# Mutating a nanobody against a Mycobacteriales antitoxin-like protein

The site on this target, an antitoxin Xre/MbcA/ParS-like toxin-binding domain-containing protein from Mycobacteriales, mixes acidic, basic and nonpolar side chains across helices and loops. A nanobody (VHH) must cover the nonpolar patches without stranding a charge or a polar group that was previously solvated. All structures and binding changes described here are computational predictions, not experimental observations.

Target sequence: MAADDPLSQQRVLFLADVFSRAQLAKWIGVSPSQTSRWASGEERPGPAAAPALIDLEHVYSRARLVWGGDSARIWMESANAFLGGARPLDVLLTDGPARVLQALDAEMWGGAA

Starting nanobody: QVQLQESGGGLVQAGGSLRLSCAASGSISSFSYTDWDRQAPGKQRELVATIISDGEIDYADSVKGRFTISRDNAKNTVYLQMNSLKPEDTAVYYCNAARRNGHRLSGLYWGQGTQVTVSS

Backbone model:
Amino acid sequence: MAADDPLSQQRVLFLADVFSRAQLAKWIGVSPSQTSRWASGEERPGPAAAPALIDLEHVYSRARLVWGGDSARIWMESANAFLGGARPLDVLLTDGPARVLQALDAEMWGGAA
Amino acid sequence: QVQLQESGGGLVQAGGSLRLSCAASGSISSFSYTDWDRQAPGKQRELVATIISDGEIDYADSVKGRFTISRDNAKNTVYLQMNSLKPEDTAVYYCNAARRNGHRLSGLYWGQGTQVTVSS
Repeated sequence: MAADDPLSQQRVLFLADVFSRAQLAKWIGVSPSQTSRWASGEERPGPAAAPALIDLEHVYSRARLVWGGDSARIWMESANAFLGGARPLDVLLTDGPARVLQALDAEMWGGAA
Repeated sequence: QVQLQESGGGLVQAGGSLRLSCAASGSISSFSYTDWDRQAPGKQRELVATIISDGEIDYADSVKGRFTISRDNAKNTVYLQMNSLKPEDTAVYYCNAARRNGHRLSGLYWGQGTQVTVSS
């Protein structure tokens, strides 16, 4: 049996700790006060926001397996040659996770030590 | 495709004021959000102020009470009024904006930046 309600609050708390509440709000398309209400449990993310939160957590968690926490966040926020100079985070927010995961694979193949 | 152009930066003495403008080449009424960010030499870029499509506004703690973000939809311009400026406010200020379609951004636009220098 899946327990979906507790996961949305935990997901928001995790992402806000990594990226800040203000930045998360901007990227998801909501106010910082709405993000705070999600983190407190007063409110849950709606259908416009929930997929974006899931995609962000998915990509960050995959990058974290490669580099660890701070390096994964920095990678997501830094210009990336595979993406033509775009930041993986920006590509994620506009195009979804597929190209970002390809960029991550390219780092593993081309960026060995 | 929207272009953003910042203006209004310059040199100002501590305690002074500046008003930055971010002029868009298209309608700003459809933006999901508009931000002012800044980056000082040797530091990471930081969010200064944001205005969301529903009108909600947020500021970095370091500028609360001193800076005001606003928008004029008729002029397709977002402003940052900066009062009581301090030397630590010295940075390149960038505006950026996004449009959204459902849960994804349909466009993400960045300006080139305007230098603000606050002398002591």

Residues are numbered sequentially along each chain, not by an antibody scheme. Each design is made from, and compared with, the best sequence so far, called the template.

In the starting model, Y33 and D35 of the nanobody's CDR1 lie against target K26, with D35 forming a salt bridge. In CDR3, R100 hydrogen-bonds to the backbone of target W27, and R104 pairs with target D55. Nanobody H103, L105 and L108 rest on target A48, L93/T94 and D90, respectively. Framework R45 sits near the like charge of target R87.

## Design 1: H103M

H103M is predicted to destabilize the complex severely. In the template, this CDR3 histidine lies against A48 in a target loop, whereas the methionine variant cannot be placed with confidence. A long, flexible, nonpolar side chain may suit this spot less well than a compact polar ring. H103 is retained.

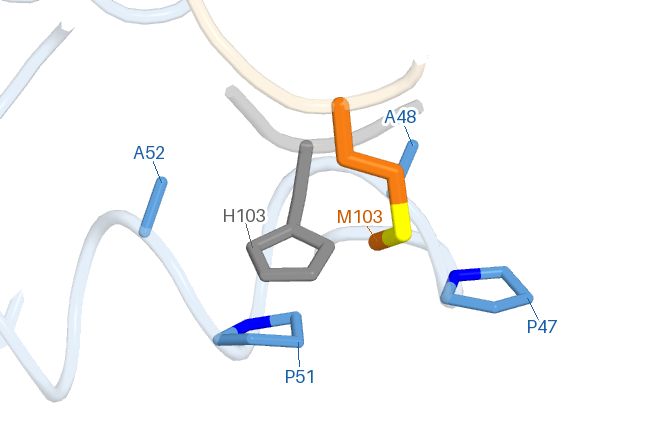
H103M near target P47, A48, P51 and A52, with the old side chain in gray, the new one in orange and target residues in blue. Dashes in these pictures mark polar contacts in a single prediction; the text follows the consensus of the predictions, so the two can differ.

## Design 2: L105G

With L105G, the modelled interaction gets much weaker. The CDR3 leucine of the starting design covers target L93 and T94 and makes a main-chain hydrogen bond with L93. No reliable binding geometry emerges with glycine, which removes the nonpolar surface and probably loosens the backbone that makes this bond. The template is unchanged.

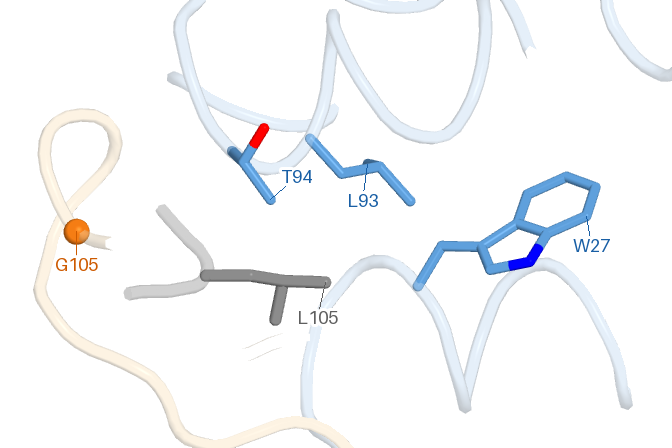
L105G, superimposed on the earlier design's pose, with target W27, L93 and T94.

## Design 3: T50Y

The predicted effect of T50Y is positive. The CDR2 threonine has no persistent contact with the target, but tyrosine reaches A22 and K26 on a target helix. Framework L47 also gains contact with target A22. The aromatic ring plausibly helps by covering the alanine methyl group and the aliphatic part of the lysine. This design becomes the template.

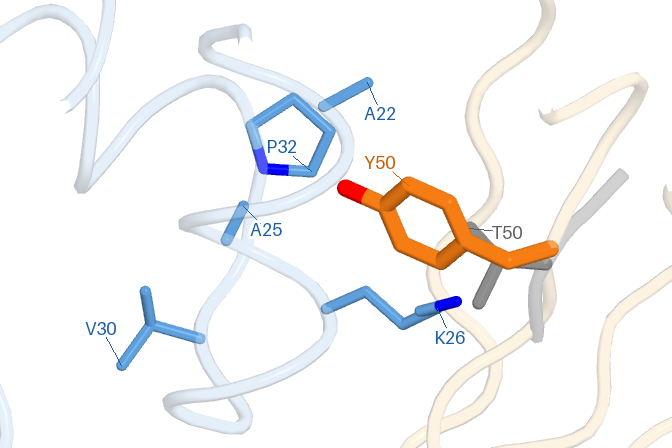
T50Y beside target A22, A25, K26, V30 and P32.

## Design 4: E56M and L108G

Combining E56M with L108G makes the modelled interaction far weaker. In the template, E56 of CDR2 rests on target S31, and L108 of CDR3 on target D90 and T94. The variant has no dependable placement. Glycine strips away a packing side chain, while methionine replaces a charge with a flexible nonpolar chain, so either could be responsible. Neither is kept.

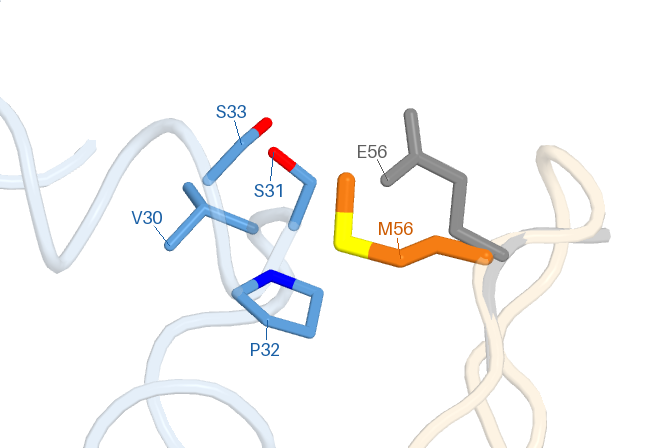
E56M, overlaid on the earlier design's pose, with target V30, S31, P32 and S33.

## Design 5: D35L and Y50I

D35L and Y50I together have a strongly negative predicted effect. Both replaced residues contact target K26, D35 through a salt bridge and Y50 through packing that extends to target A22. The model finds no convincing arrangement for the variant. Leucine cannot balance the lysine's charge, which is a plausible cause, although the loss of the ring may also contribute. The template stands.

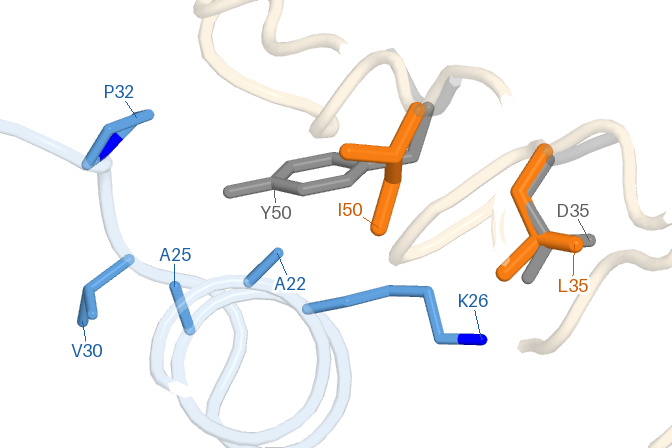
D35L and Y50I, placed on the earlier design's pose, with target A22, A25, K26, V30 and P32.

## Design 6: Y50V

Y50V leaves the modelled interaction essentially unchanged. Valine keeps the contact with target K26 but no longer reaches target A22. Elsewhere, nanobody D37 gains a salt bridge with that lysine, and E56 hydrogen-bonds to target S31 and meets target P32. These gains may offset the smaller side chain, so an aromatic ring appears optional here. With no clear advantage for valine, Y50 stays.

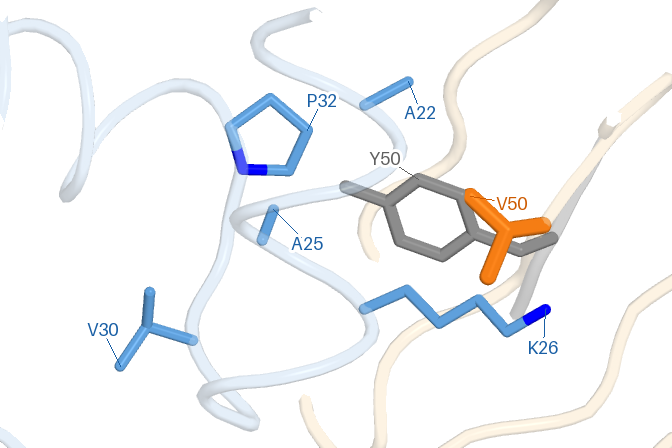
Y50V with target A22, A25, K26, V30 and P32.

## Design 7: L108Y

For L108Y, the prediction is a large destabilization of the complex. Leucine fits against D90 and T94 on a target helix, but with tyrosine the nanobody's position becomes uncertain. The larger, rigid ring may not fit a space that accommodates a branched aliphatic side chain. The mutation is discarded.

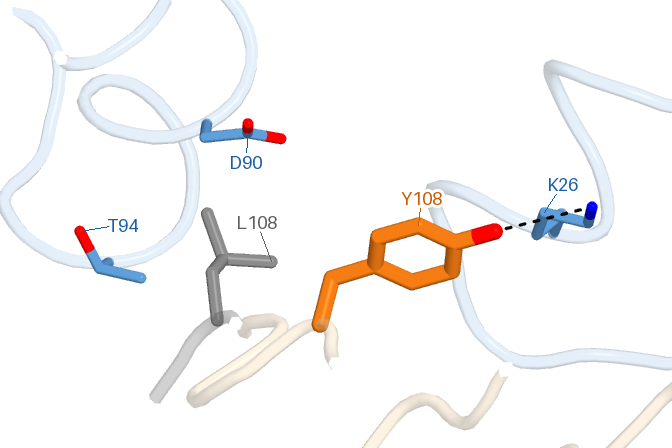
L108Y near target K26, D90 and T94.

## Design 8: T34M

The modelled interaction gets weaker with T34M. Neither threonine nor methionine at this CDR1 position makes lasting contact with the target. Nanobody I52 loses its contact with target V30, and L108 its contact with target T94, while framework Q44 gains one with target I74. The effect therefore seems indirect, perhaps a shift in how the loops sit on this template, which keeps T34.

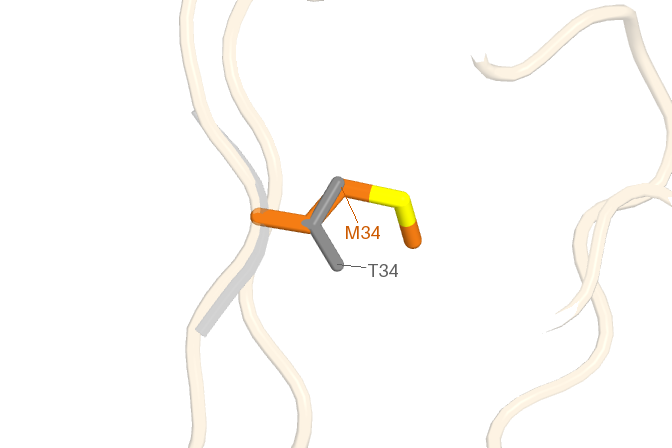
T34M, with no target residue close enough to be drawn.

## Design 9: Y33G and D35H

The pair Y33G and D35H is predicted to destabilize the complex greatly. Both CDR1 residues engage target K26 in the template, and the variant yields no trustworthy pose. Glycine removes the ring that lies along the lysine, and a mostly neutral histidine is a poor substitute for the carboxylate. Either loss could account for the result, and neither mutation is carried forward.

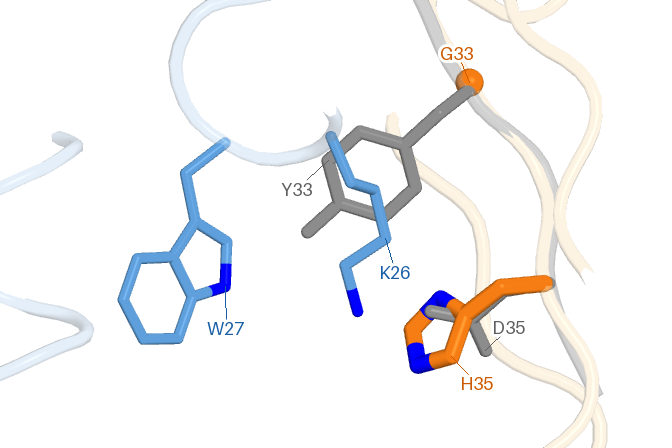
Y33G and D35H, superimposed on the earlier design's pose, with target K26 and W27.

## Design 10: T34M, D54S, E56I and L108I

When T34M, D54S, E56I and L108I are combined, the modelled interaction gets stronger. Nanobody I108 keeps the leucine's contacts with target D90 and T94 and adds target L93. I56 rests on target S31, as the glutamate did, and nanobody positions 34 and 54 stay out of steady contact. Elsewhere, Y33 gains target W27, H103 moves from target P51 to A48, and R45 again approaches the like charge of target R87.

Better nonpolar packing by the isoleucines is a reasonable explanation, but no single mutation can be credited. T34M, unfavorable alone, is either offset or tolerated in this setting. All four mutations enter the template.

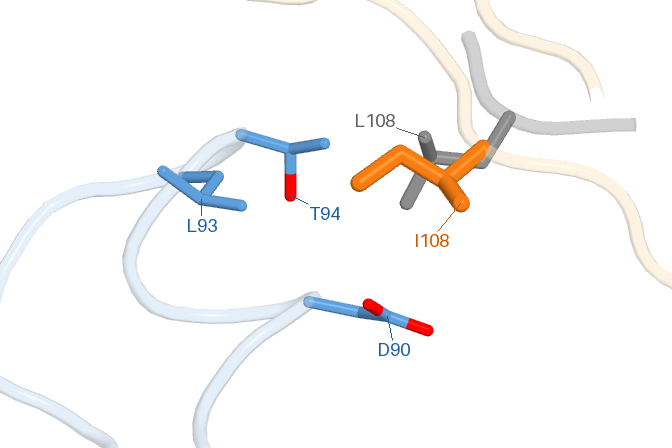
L108I against target D90, L93 and T94.

## Design 11: Y33W and R104S

Y33W with R104S has a large negative predicted effect. In the template, Y33 lies on target K26 and W27, while R104 hydrogen-bonds to the backbone of target L92 and runs along target T94 and D95. The variant cannot be positioned reliably. Serine is probably too short to replace the arginine, and tryptophan may crowd the CDR1 contact, but the two effects are not separated. Both are rejected.

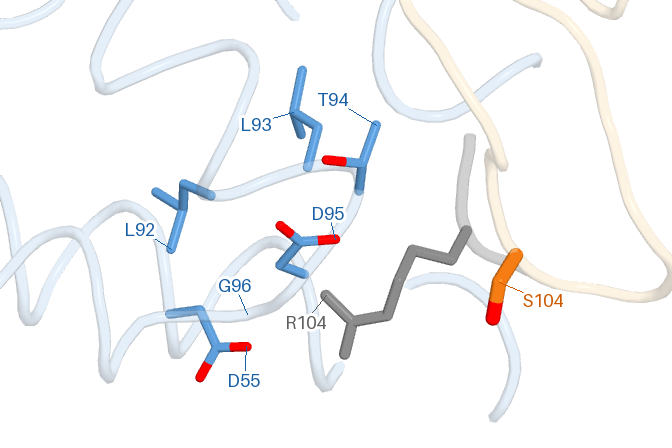
R104S with target D55, L92, L93, T94, D95 and G96.

## Design 12: R100K and G107L

Introducing R100K and G107L in CDR3 is predicted to destabilize the complex sharply. The template's R100 hydrogen-bonds to the backbone of target W27 and I28, and G107 only grazes target T94. No well-defined complex is obtained for the variant. Lysine keeps the charge but lacks the guanidinium group's spread of hydrogen-bond donors, and leucine may add bulk where the loop has little room. The template is kept.

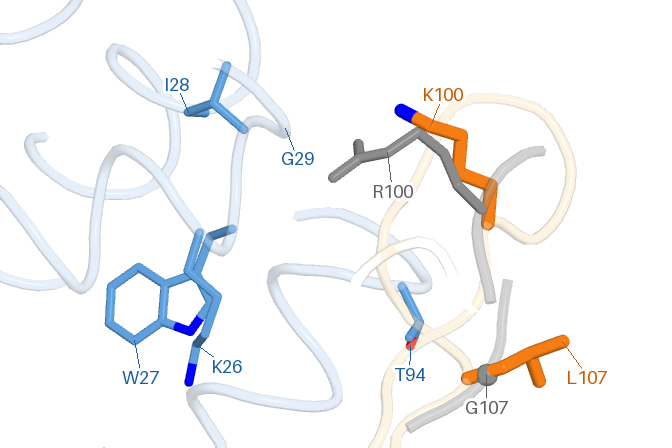
R100K and G107L, overlaid on the earlier design's pose, with target K26, W27, I28, G29 and T94.

## Design 13: H103S

The predicted effect of H103S is neutral. Serine contacts target A48 just as histidine does, so the ring appears dispensable. Set beside the methionine result, which comes from an earlier template, this suggests that the position accepts compact polar residues more readily than a long nonpolar one. H103 remains.

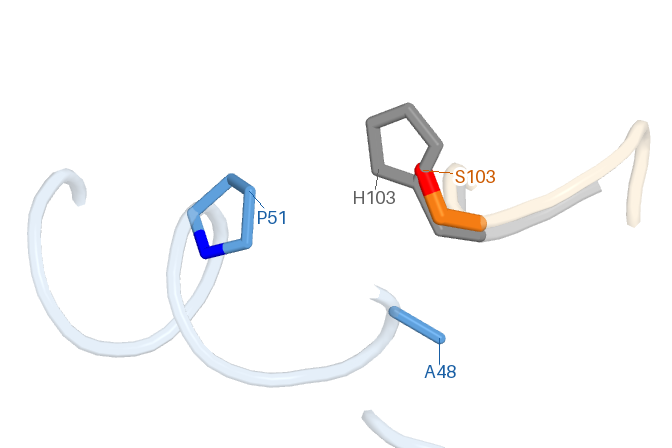
H103S near target A48 and P51.

## Design 14: F31L and R99T

F31L and R99T together are predicted to stabilize the complex. Neither nanobody position, in CDR1 and CDR3 respectively, touches the target consistently before or after mutation. Framework R45 is no longer near target R87, which may relieve charge repulsion. However, Q44 loses a hydrogen bond to target R73, and R104 loses contact with target D95, so the contacts do not clearly explain the gain. Both mutations join the template.

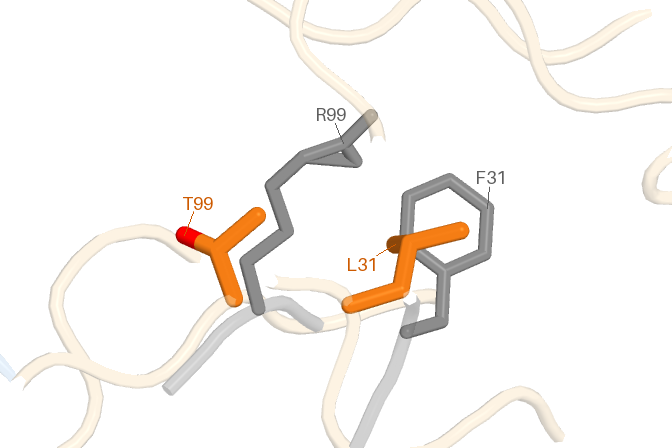
F31L and R99T, with no target residue near enough to be shown.

## Design 15: I56M

I56M makes the modelled interaction much weaker. Methionine keeps the isoleucine's contact with target S31 and extends to target P32. At the same time, nanobody D58 loses contact with that proline, and I52 with target G29. The longer side chain may displace its CDR2 neighbors, so its own added contact comes at their expense. The template keeps I56.

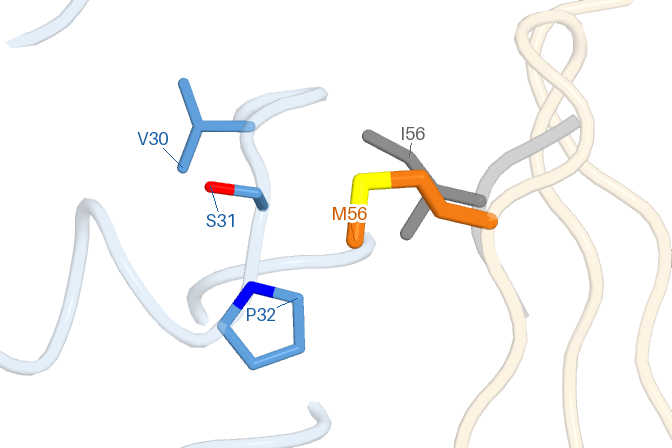
I56M beside target V30, S31 and P32.

## Design 16: Y50T and S53N

With Y50T and S53N, the predicted effect is strongly negative. Threonine only brushes target K26, whereas tyrosine covers both that residue and target A22. Nanobody position 53 makes no stable contact as serine or asparagine. Nanobody I52 loses target G29, while Q44 regains its hydrogen bond to target R73. Reduced packing at position 50 is the likelier cause, in line with design 3, although S53N is not tested alone. Neither mutation is adopted.

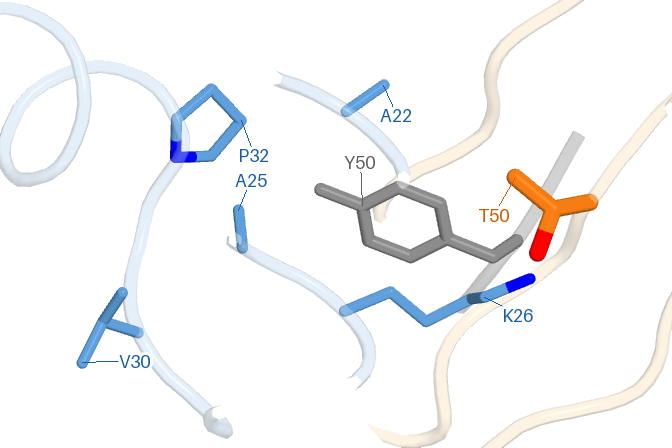
Y50T with target A22, A25, K26, V30 and P32.

## The final design

Design 14 is the best overall. It carries F31L, T34M, T50Y, D54S, E56I, R99T and L108I. Its predicted binding is much stronger than that of the starting nanobody, and its interface is modelled with confidence.

Final sequence: QVQLQESGGGLVQAGGSLRLSCAASGSISSLSYMDWDRQAPGKQRELVAYIISSGIIDYADSVKGRFTISRDNAKNTVYLQMNSLKPEDTAVYYCNAATRNGHRLSGIYWGQGTQVTVSS

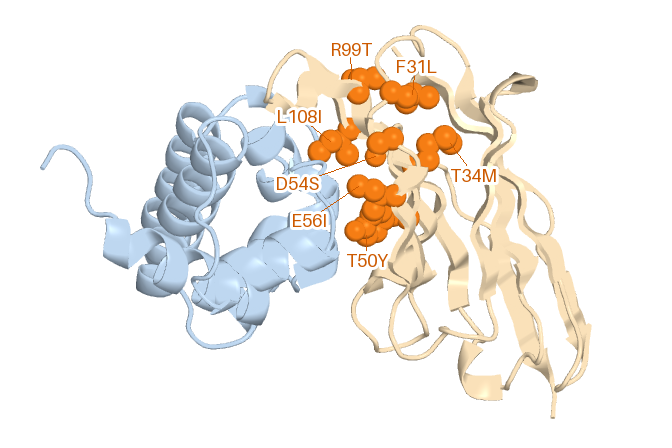
The final complex, with the target in pale blue, the nanobody in pale orange and side chains that differ from the start as orange spheres.

## What the target wants from a binder

The predictions favor surrounding target K26 with a carboxylate at nanobody position 35 and packing side chains at 33 and 50. Tyrosine serves at both, and valine is comparable at 50, where threonine is less favorable. The evidence for Y33 and D35 comes only from paired mutations.

In CDR3, the predictions favor keeping R100 for the backbone of target W27 and I28, and R104 for target D55 and the backbone of L92, again on paired evidence. The target helix bearing D90, L93 and T94 appears to suit leucine or isoleucine at nanobody position 108, supported by framework W110. L105 is also worth keeping, although it is not among the final model's main contacts. Histidine or serine suffices at position 103, while I52, I56 and D58 cover target G29, S31 and P32.

The single mutations most clearly disfavored by the predictions are methionine at nanobody position 56 or 103, glycine at 105 and tyrosine at 108. Positions without target contacts also influence predicted binding, so they need to be judged together with the rest of the sequence.